Sequence edits in a nanobody designed against a DUF2789 domain-containing protein

The starting design is a 122-residue nanobody that sits against the helices and C-terminal tail of a DUF2789 domain-containing protein. All structures are computed, and each edit's effect is inferred from the predicted interface rather than measured.

Target: MDLPNPSLTGLFDQLGLDSDEASIQKFIAEHQLDQDTKLIDAPFWSDQQRSFLKEELHSDAEWAPIVDELNVALHPQA

Starting nanobody: QVQLQESGGGLVQAGGSLRLSCAASGTTSGILGTGWYRQAPGKEREFVATITSSGYTYYADSVKGRFTISRDNAKNTVYLQMNSLKPEDTAVYYCAVYKRVSPDSYDIDVYWGQGTQVTVSS

The two are predicted to dock like this:
Amino acid sequence: MDLPNPSLTGLFDQLGLDSDEASIQKFIAEHQLDQDTKLIDAPFWSDQQRSFLKEELHSDAEWAPIVDELNVALHPQA
Amino acid sequence: QVQLQESGGGLVQAGGSLRLSCAASGTTSGILGTGWYRQAPGKEREFVATITSSGYTYYADSVKGRFTISRDNAKNTVYLQMNSLKPEDTAVYYCAVYKRVSPDSYDIDVYWGQGTQVTVSS
């Protein structure tokens, strides 16, 4: 599948976030993480969002690759 | 273990263009994305551009509209097309790949290339 951002759209829907491309880009630009701040520990997640991300890592590999892509986008620093 | 080799750097006049290549070899499975970074003398390394495995791209504000990151899956190679080059783009350019540390966390390791020099003369 070579469509840009279709799986991020679905992830943002699952997280209850506005999921159009402009909103995704804005979220990424506004929520950059320091190299030392892990995705799961970011302060901007609600408890429900954090729980979803944790559960998808362990119980349903379907979303984990999509979360990995968001993680890369939020950590542009080395 | 993944190995990265940058190429395509050199000397170019302001307003010119270069295309950098980042060829990956070795253990290339599990790469989440590839980024370009640069470091000018006396400065910290800074982000330039990233392309994710699904093709989503991100750019630093300083290069938007001038640089384009792309990928050739058949060659395991990521490119940075640099147009309208300025003297302030002079730096060593590094590619980096992002891989997940383990299946038990979202932690990411970054693997770096050795760098390629880009010099833009006025």

Numbering is sequential along each chain, not by an antibody scheme. The binder's CDR1 and CDR2 meet a helix carrying target Asp68, Glu69 and Val72, while its framework covers target Pro76 to Ala78. CDR3 reaches toward target Lys38, Leu39 and Leu57. Edited residues always belong to the binder, and their contact partners to the target. The baseline is the best design so far.

Step 1. S53R, S54A and Y56R replace CDR2 serines hydrogen-bonded to Glu69 and a tyrosine resting against Asn5 and Leu8. If tested, this variant should come out behind the baseline. It has no reliable placement; losing the serine hydroxyls and aromatic ring together may outweigh any attraction between arginine and Glu69.

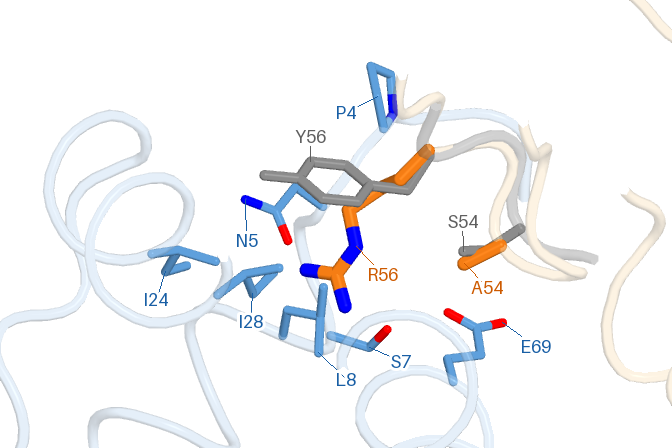
Y56R and S54A near target Asn5, Leu8 and Glu69, with old side chains gray, new ones orange and target residues blue. Throughout, dashed lines are the polar contacts of just the one model drawn; a bond that most other predictions lack is treated as absent in the text.

Step 2. T57H changes a threonine that grazes Gln25. Y106N removes a CDR3 ring that lies against Leu39, Leu57 and Val67 and hydrogen-bonds to the target backbone. Introduced into this binder, the pair is a predicted setback for binding. The pose is uncertain, perhaps because nothing here compensates for the ring's contacts.

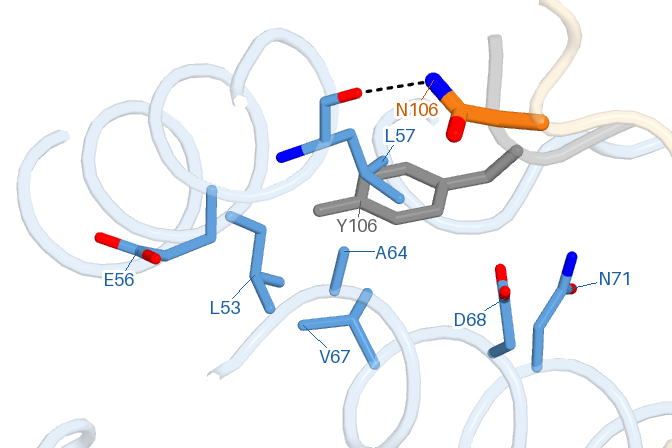
Y106N near target Leu53, Leu57 and Val67.

Step 3. Y106N now accompanies T52I and Y58H in CDR2, where Thr52 touches Glu69 and Tyr58 touches Ile28 and Ala73. The binder bearing these edits is expected to stick better than the baseline, and all three are carried forward. The pose shifts: Ile52 spans Glu69, Val72 and Ala73, His58 hydrogen-bonds to Gln32, and binder Tyr56 reaches Ile28. Asn106 only brushes Asp68, and binder Asp107 loses its salt bridge to Lys38. A closer CDR2 fit plausibly outweighs the CDR3 losses.

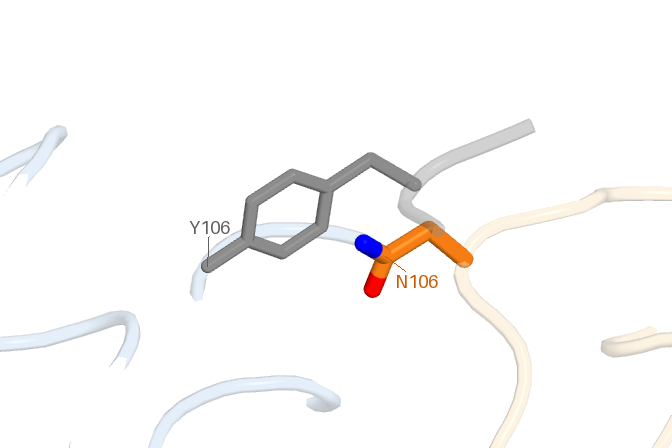
Y106N, with the old binder laid onto the new pose and no target residue near enough to draw.

Step 4. I52T and H58Y restore the original residues at the Val72–Ala73 patch and beside Gln32, keeping Asn106. The pair is a large predicted loss for binding. No dependable pose emerges, suggesting that the previous gain needs at least one of the CDR2 edits.

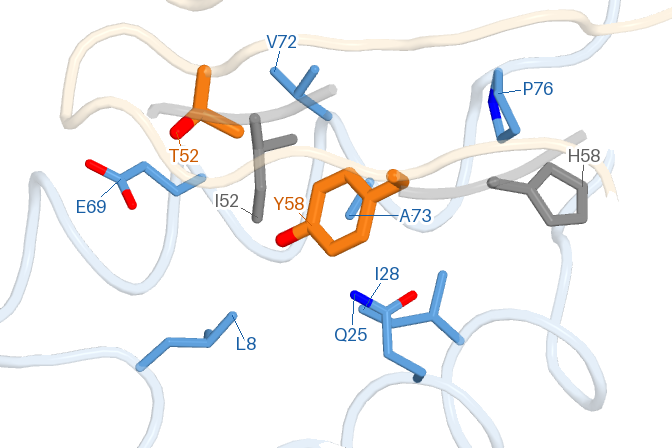
H58Y and I52T near target Ile28, Val72 and Ala73.

Step 5. H58Y replaces the histidine touching Ile28 and Gln32, while N106Q lengthens a side chain skimming Asp68. With these edits, the modelled complex weakens greatly. Its placement is unresolved; since the glutamine substitution is conservative, the bulkier ring at 58 is the likelier cause.

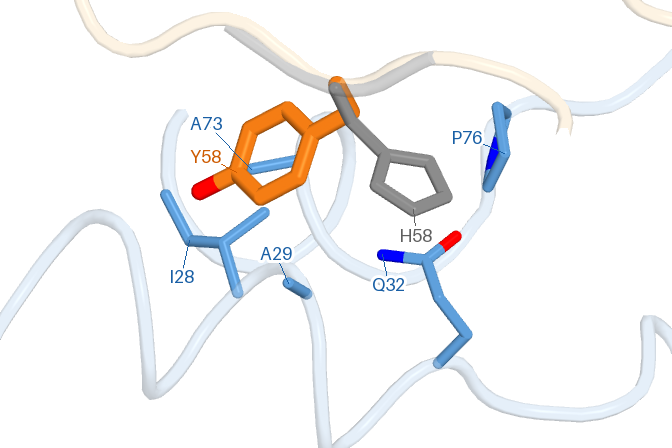
H58Y near target Ile28, Ala29 and Gln32.

Step 6. I52L moves the branch point of the side chain covering Val72 and Ala73, and R100T removes CDR3's salt bridge to Asp68. If tested, this variant should fall far behind the baseline. No clear pose results, and either the altered shape or the lost charge could be responsible.

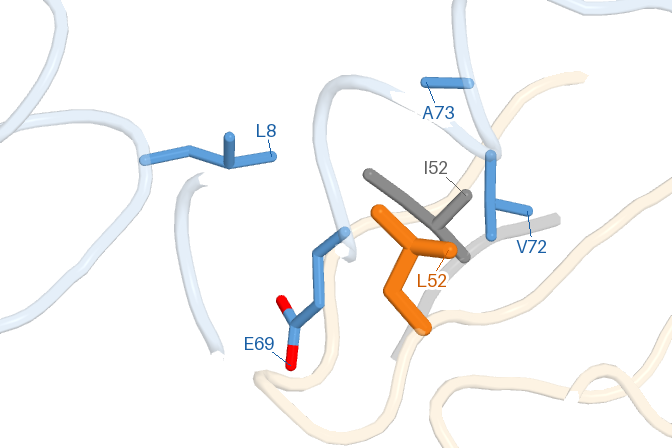
I52L near target Glu69, Val72 and Ala73.

Step 7. S53A removes a hydroxyl bonded to Glu69, and T57H replaces a threonine now hydrogen-bonded to Gln25. In this binder, the pair is a predicted improvement and joins the baseline. Ala53 rests against Glu69, while His57 keeps the hydrogen bonds and also lies against Gln25. That added surface may help, now that the pose brings position 57 closer than in step 2.

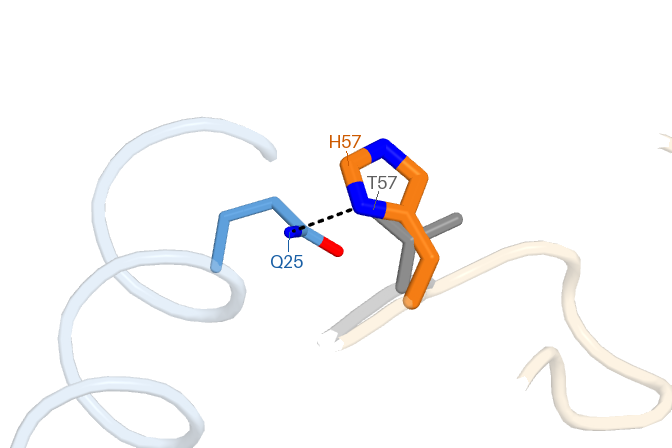
T57H beside target Gln25.

Step 8. Y56M, H58E and R100W replace the ring spanning Leu8, Glu21, Ile24, Gln25 and Ile28, the partner of Gln32, and the arginine touching Pro65 and Asp68. This binder is expected to stick far worse than the baseline. It cannot be placed reliably, probably because aromatic packing and charge pairing are disturbed together.

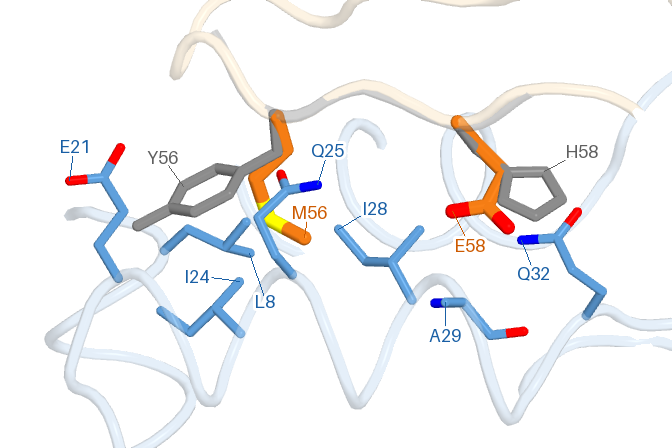
Y56M and H58E near target Leu8, Ile24, Ile28 and Gln32.

Step 9. I52T shrinks the residue over Val72 and Ala73, H57I replaces the partner of Gln25, and N106Y replaces an asparagine now bonded to the backbone of target Leu57. The combination is a large predicted loss. In a shifted pose, Tyr106 regains its hydrophobic site and binder Asp107 its salt bridge, but Thr52 misses Ala73 and Ile57 makes no lasting contact. The CDR3 gains apparently cannot offset a looser CDR2.

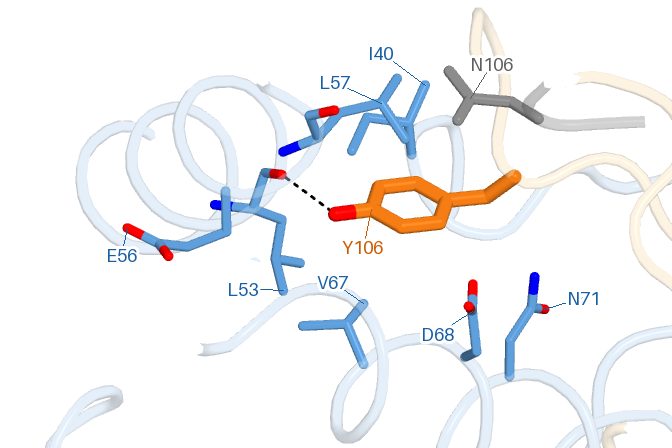
N106Y near target Ile40, Leu57 and Val67.

Step 10. G33I enlarges a CDR1 glycine with no consistent contact, A53Q extends the residue beside Glu69, and I108V trims a CDR3 contact with Asp68. Owing to these edits, the complex is predicted to weaken sharply. The pose is indeterminate; added bulk at 33 or 53 may crowd the target helix.

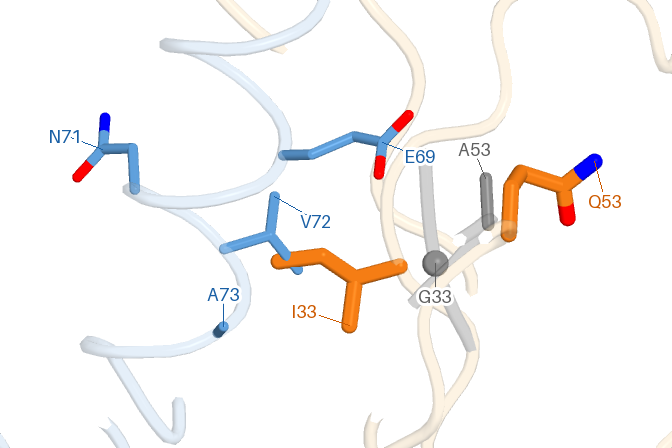
G33I and A53Q near target Glu69, Asn71 and Val72.

Step 11. I52T and Y98D alter residues that both touch Val72, with CDR3's Tyr98 also reaching Gln77. If tested, the variant should trail the baseline by a wide margin. No trustworthy pose appears, consistent with smaller, more polar side chains covering a hydrophobic valine poorly.

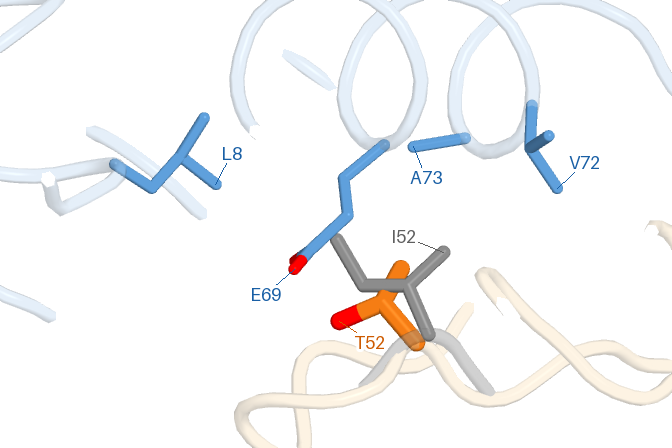
I52T near target Glu69, Val72 and Ala73.

Step 12. I52H puts a polar ring in place of the isoleucine over Val72 and Ala73, and H57P changes the residue whose backbone and side chain bond to Gln25. Together they are a major predicted setback. Placement is uncertain. Histidine may fit the patch poorly, and proline lacks a backbone NH to donate.

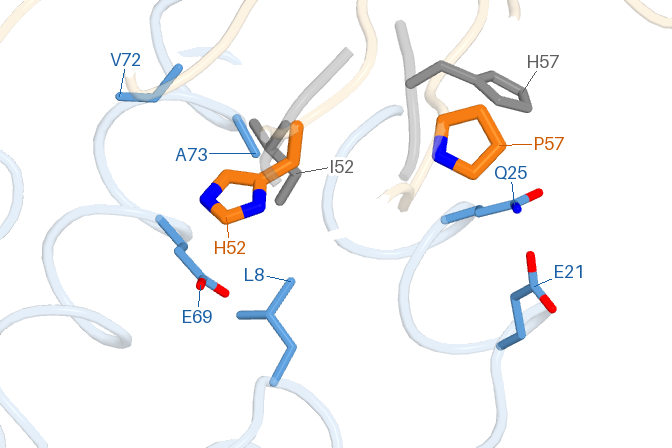
I52H and H57P near target Gln25, Val72 and Ala73.

Step 13. H58Y again replaces the partner of Gln32, alongside D104Y at a CDR3 position with no persistent contact. The resulting binder is expected to hold far less well than the baseline. Its pose is unresolved, which again points toward position 58, although a new tyrosine could also disturb CDR3.

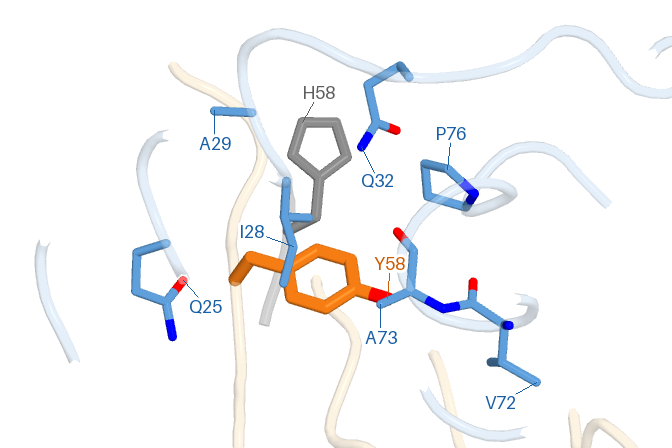
H58Y near target Ile28, Gln32 and Ala73.

Step 14. Y98M replaces the ring touching Val72 and Gln77, and I108T replaces the isoleucine against Asp68. The pair is a predicted gain for binding and enters the baseline. Met98 keeps Val72, Thr108 has no regular partner, and a few other contacts lapse, including binder His57's side-chain bond to Gln25. The contacts do not explain the gain.

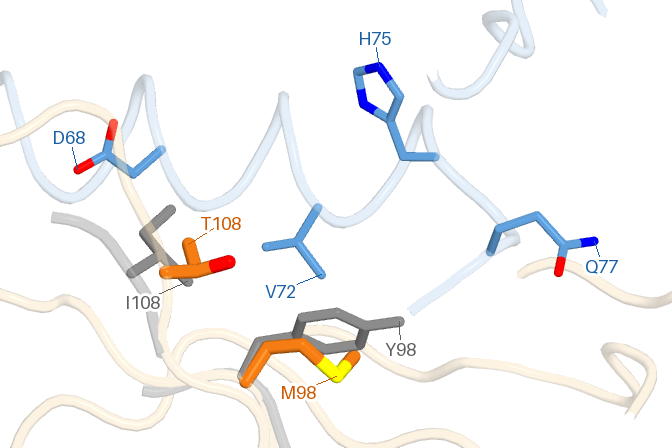
Y98M and I108T near target Asp68, Val72 and Gln77.

Step 15. G33P stiffens a position grazing Val72, and N106E adds charge to a residue now touching target His58. With these edits, the modelled complex weakens substantially. The pose shifts and Pro33 meets Val72, but binder Leu32 loses Asp68 and Val72. Glu106 lands beside Asp36, where like charges probably repel.

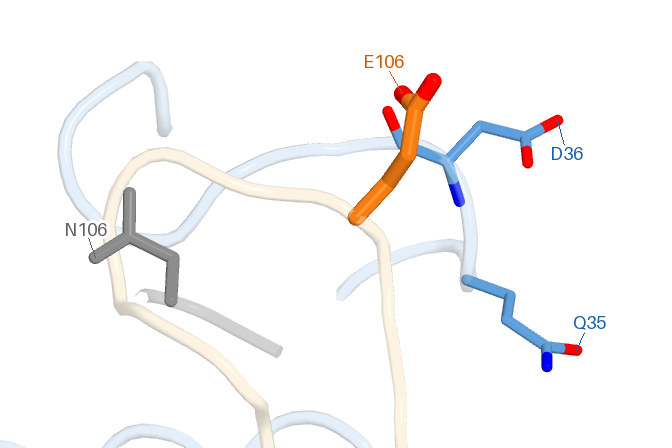
N106E near target Gln35 and Asp36.

Step 16. H58Y and N106Y restore tyrosines in place of the residues touching Gln32 and target His58, respectively. If tested, this variant should finish far behind the baseline. Tyr106 returns to its hydrophobic site as the pose shifts, but Tyr58 exchanges Gln32 for Ala73, and binder Ile52, Ser54 and Tyr56 each lose contact with part of their site. The tyrosines seem to favor an orientation that suits CDR2 less well.

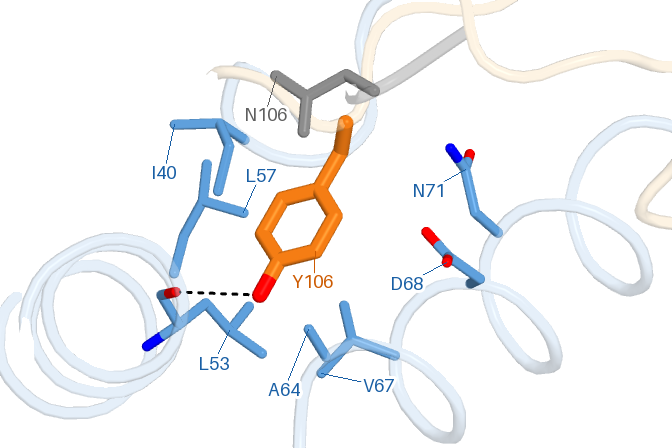
N106Y near target Ile40, Leu57, Ala64 and Val67.

Step 17. L32P changes the CDR1 leucine lying across Asp68, Glu69 and Val72, while N106Y again replaces the neighbor of target His58. The pair is a predicted setback for binding. Pro32 keeps those partners and Tyr106 reaches Leu39, Ile40, Leu57 and Val67, but binder His58 loses its hydrogen bond to Gln32. Filling the CDR3 site may again come at CDR2's expense.

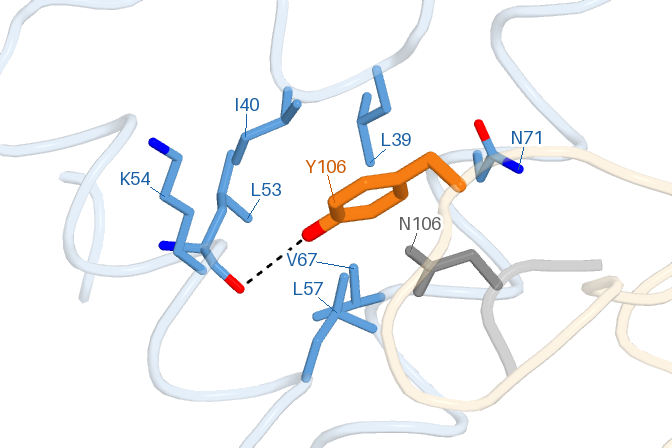
N106Y near target Leu39, Ile40, Leu57 and Val67.

Step 18. I52D puts a charge at the position covering Glu69, Val72 and Ala73. S54N enlarges a serine that touches Leu8 and hydrogen-bonds to Glu69. This binder is expected to stick far worse than the baseline. No credible pose forms; aspartate probably suits neither the hydrophobic patch nor the neighboring glutamate.

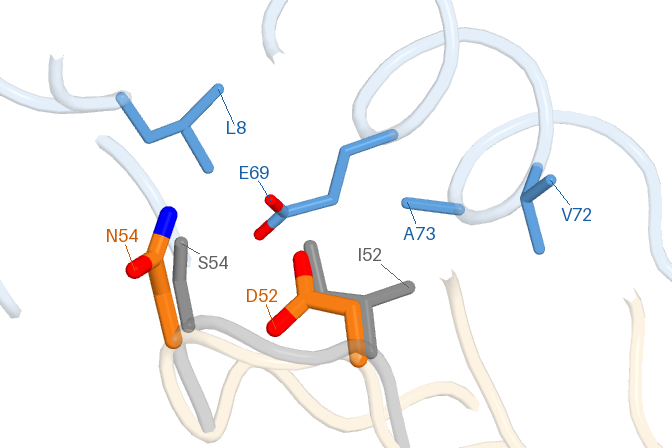
I52D and S54N near target Leu8, Glu69 and Val72.

The best design comes from step 14 and carries T52I, S53A, T57H, Y58H, Y98M, Y106N and I108T. Its interface is confidently modelled, and it is predicted to bind far better than the start.

Final nanobody: QVQLQESGGGLVQAGGSLRLSCAASGTTSGILGTGWYRQAPGKEREFVATIIASGYHHYADSVKGRFTISRDNAKNTVYLQMNSLKPEDTAVYYCAVMKRVSPDSNDTDVYWGQGTQVTVSS

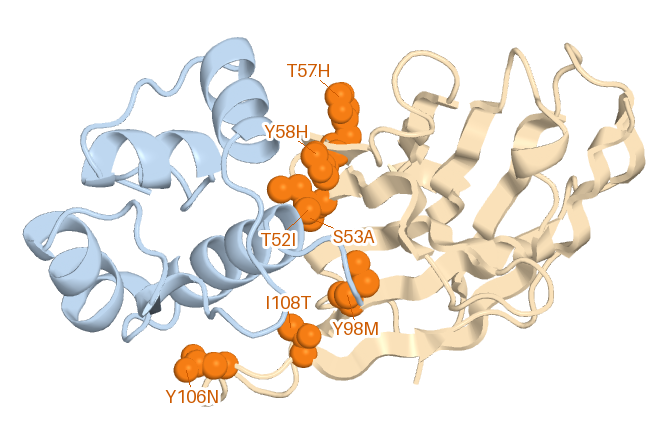
The final complex, with the target pale blue, the binder pale orange and side chains differing from the start as orange spheres.

The predictions favor an interface centered on CDR2, although edits came in groups and individual contributions remain inferred. The strongest patterns are isoleucine at binder position 52, covering target Val72 and Ala73, and histidine at 58, hydrogen-bonding to Gln32. Every variant replacing either fares far worse. Nearby, the favored binder has a small residue at 53, Ser54 bonded to target Glu69, aromatic Tyr56 across target Leu8, Ile24 and Ile28, and His57 against target Gln25.

Outside CDR2, the models favor hydrophobic Leu32 and Met98 against target Val72, and positively charged Arg100 paired with target Asp68. Framework Tyr37, Phe47 and Trp112 cover the target's tail at Pro76 and Ala78. They disfavor polar replacements at 52, acidic side chains near the target's carboxylates, and added bulk at 33 and 53. Once CDR2 is remodelled, they also prefer asparagine to tyrosine at 106, whose extra contacts appear to compete with the CDR2 fit.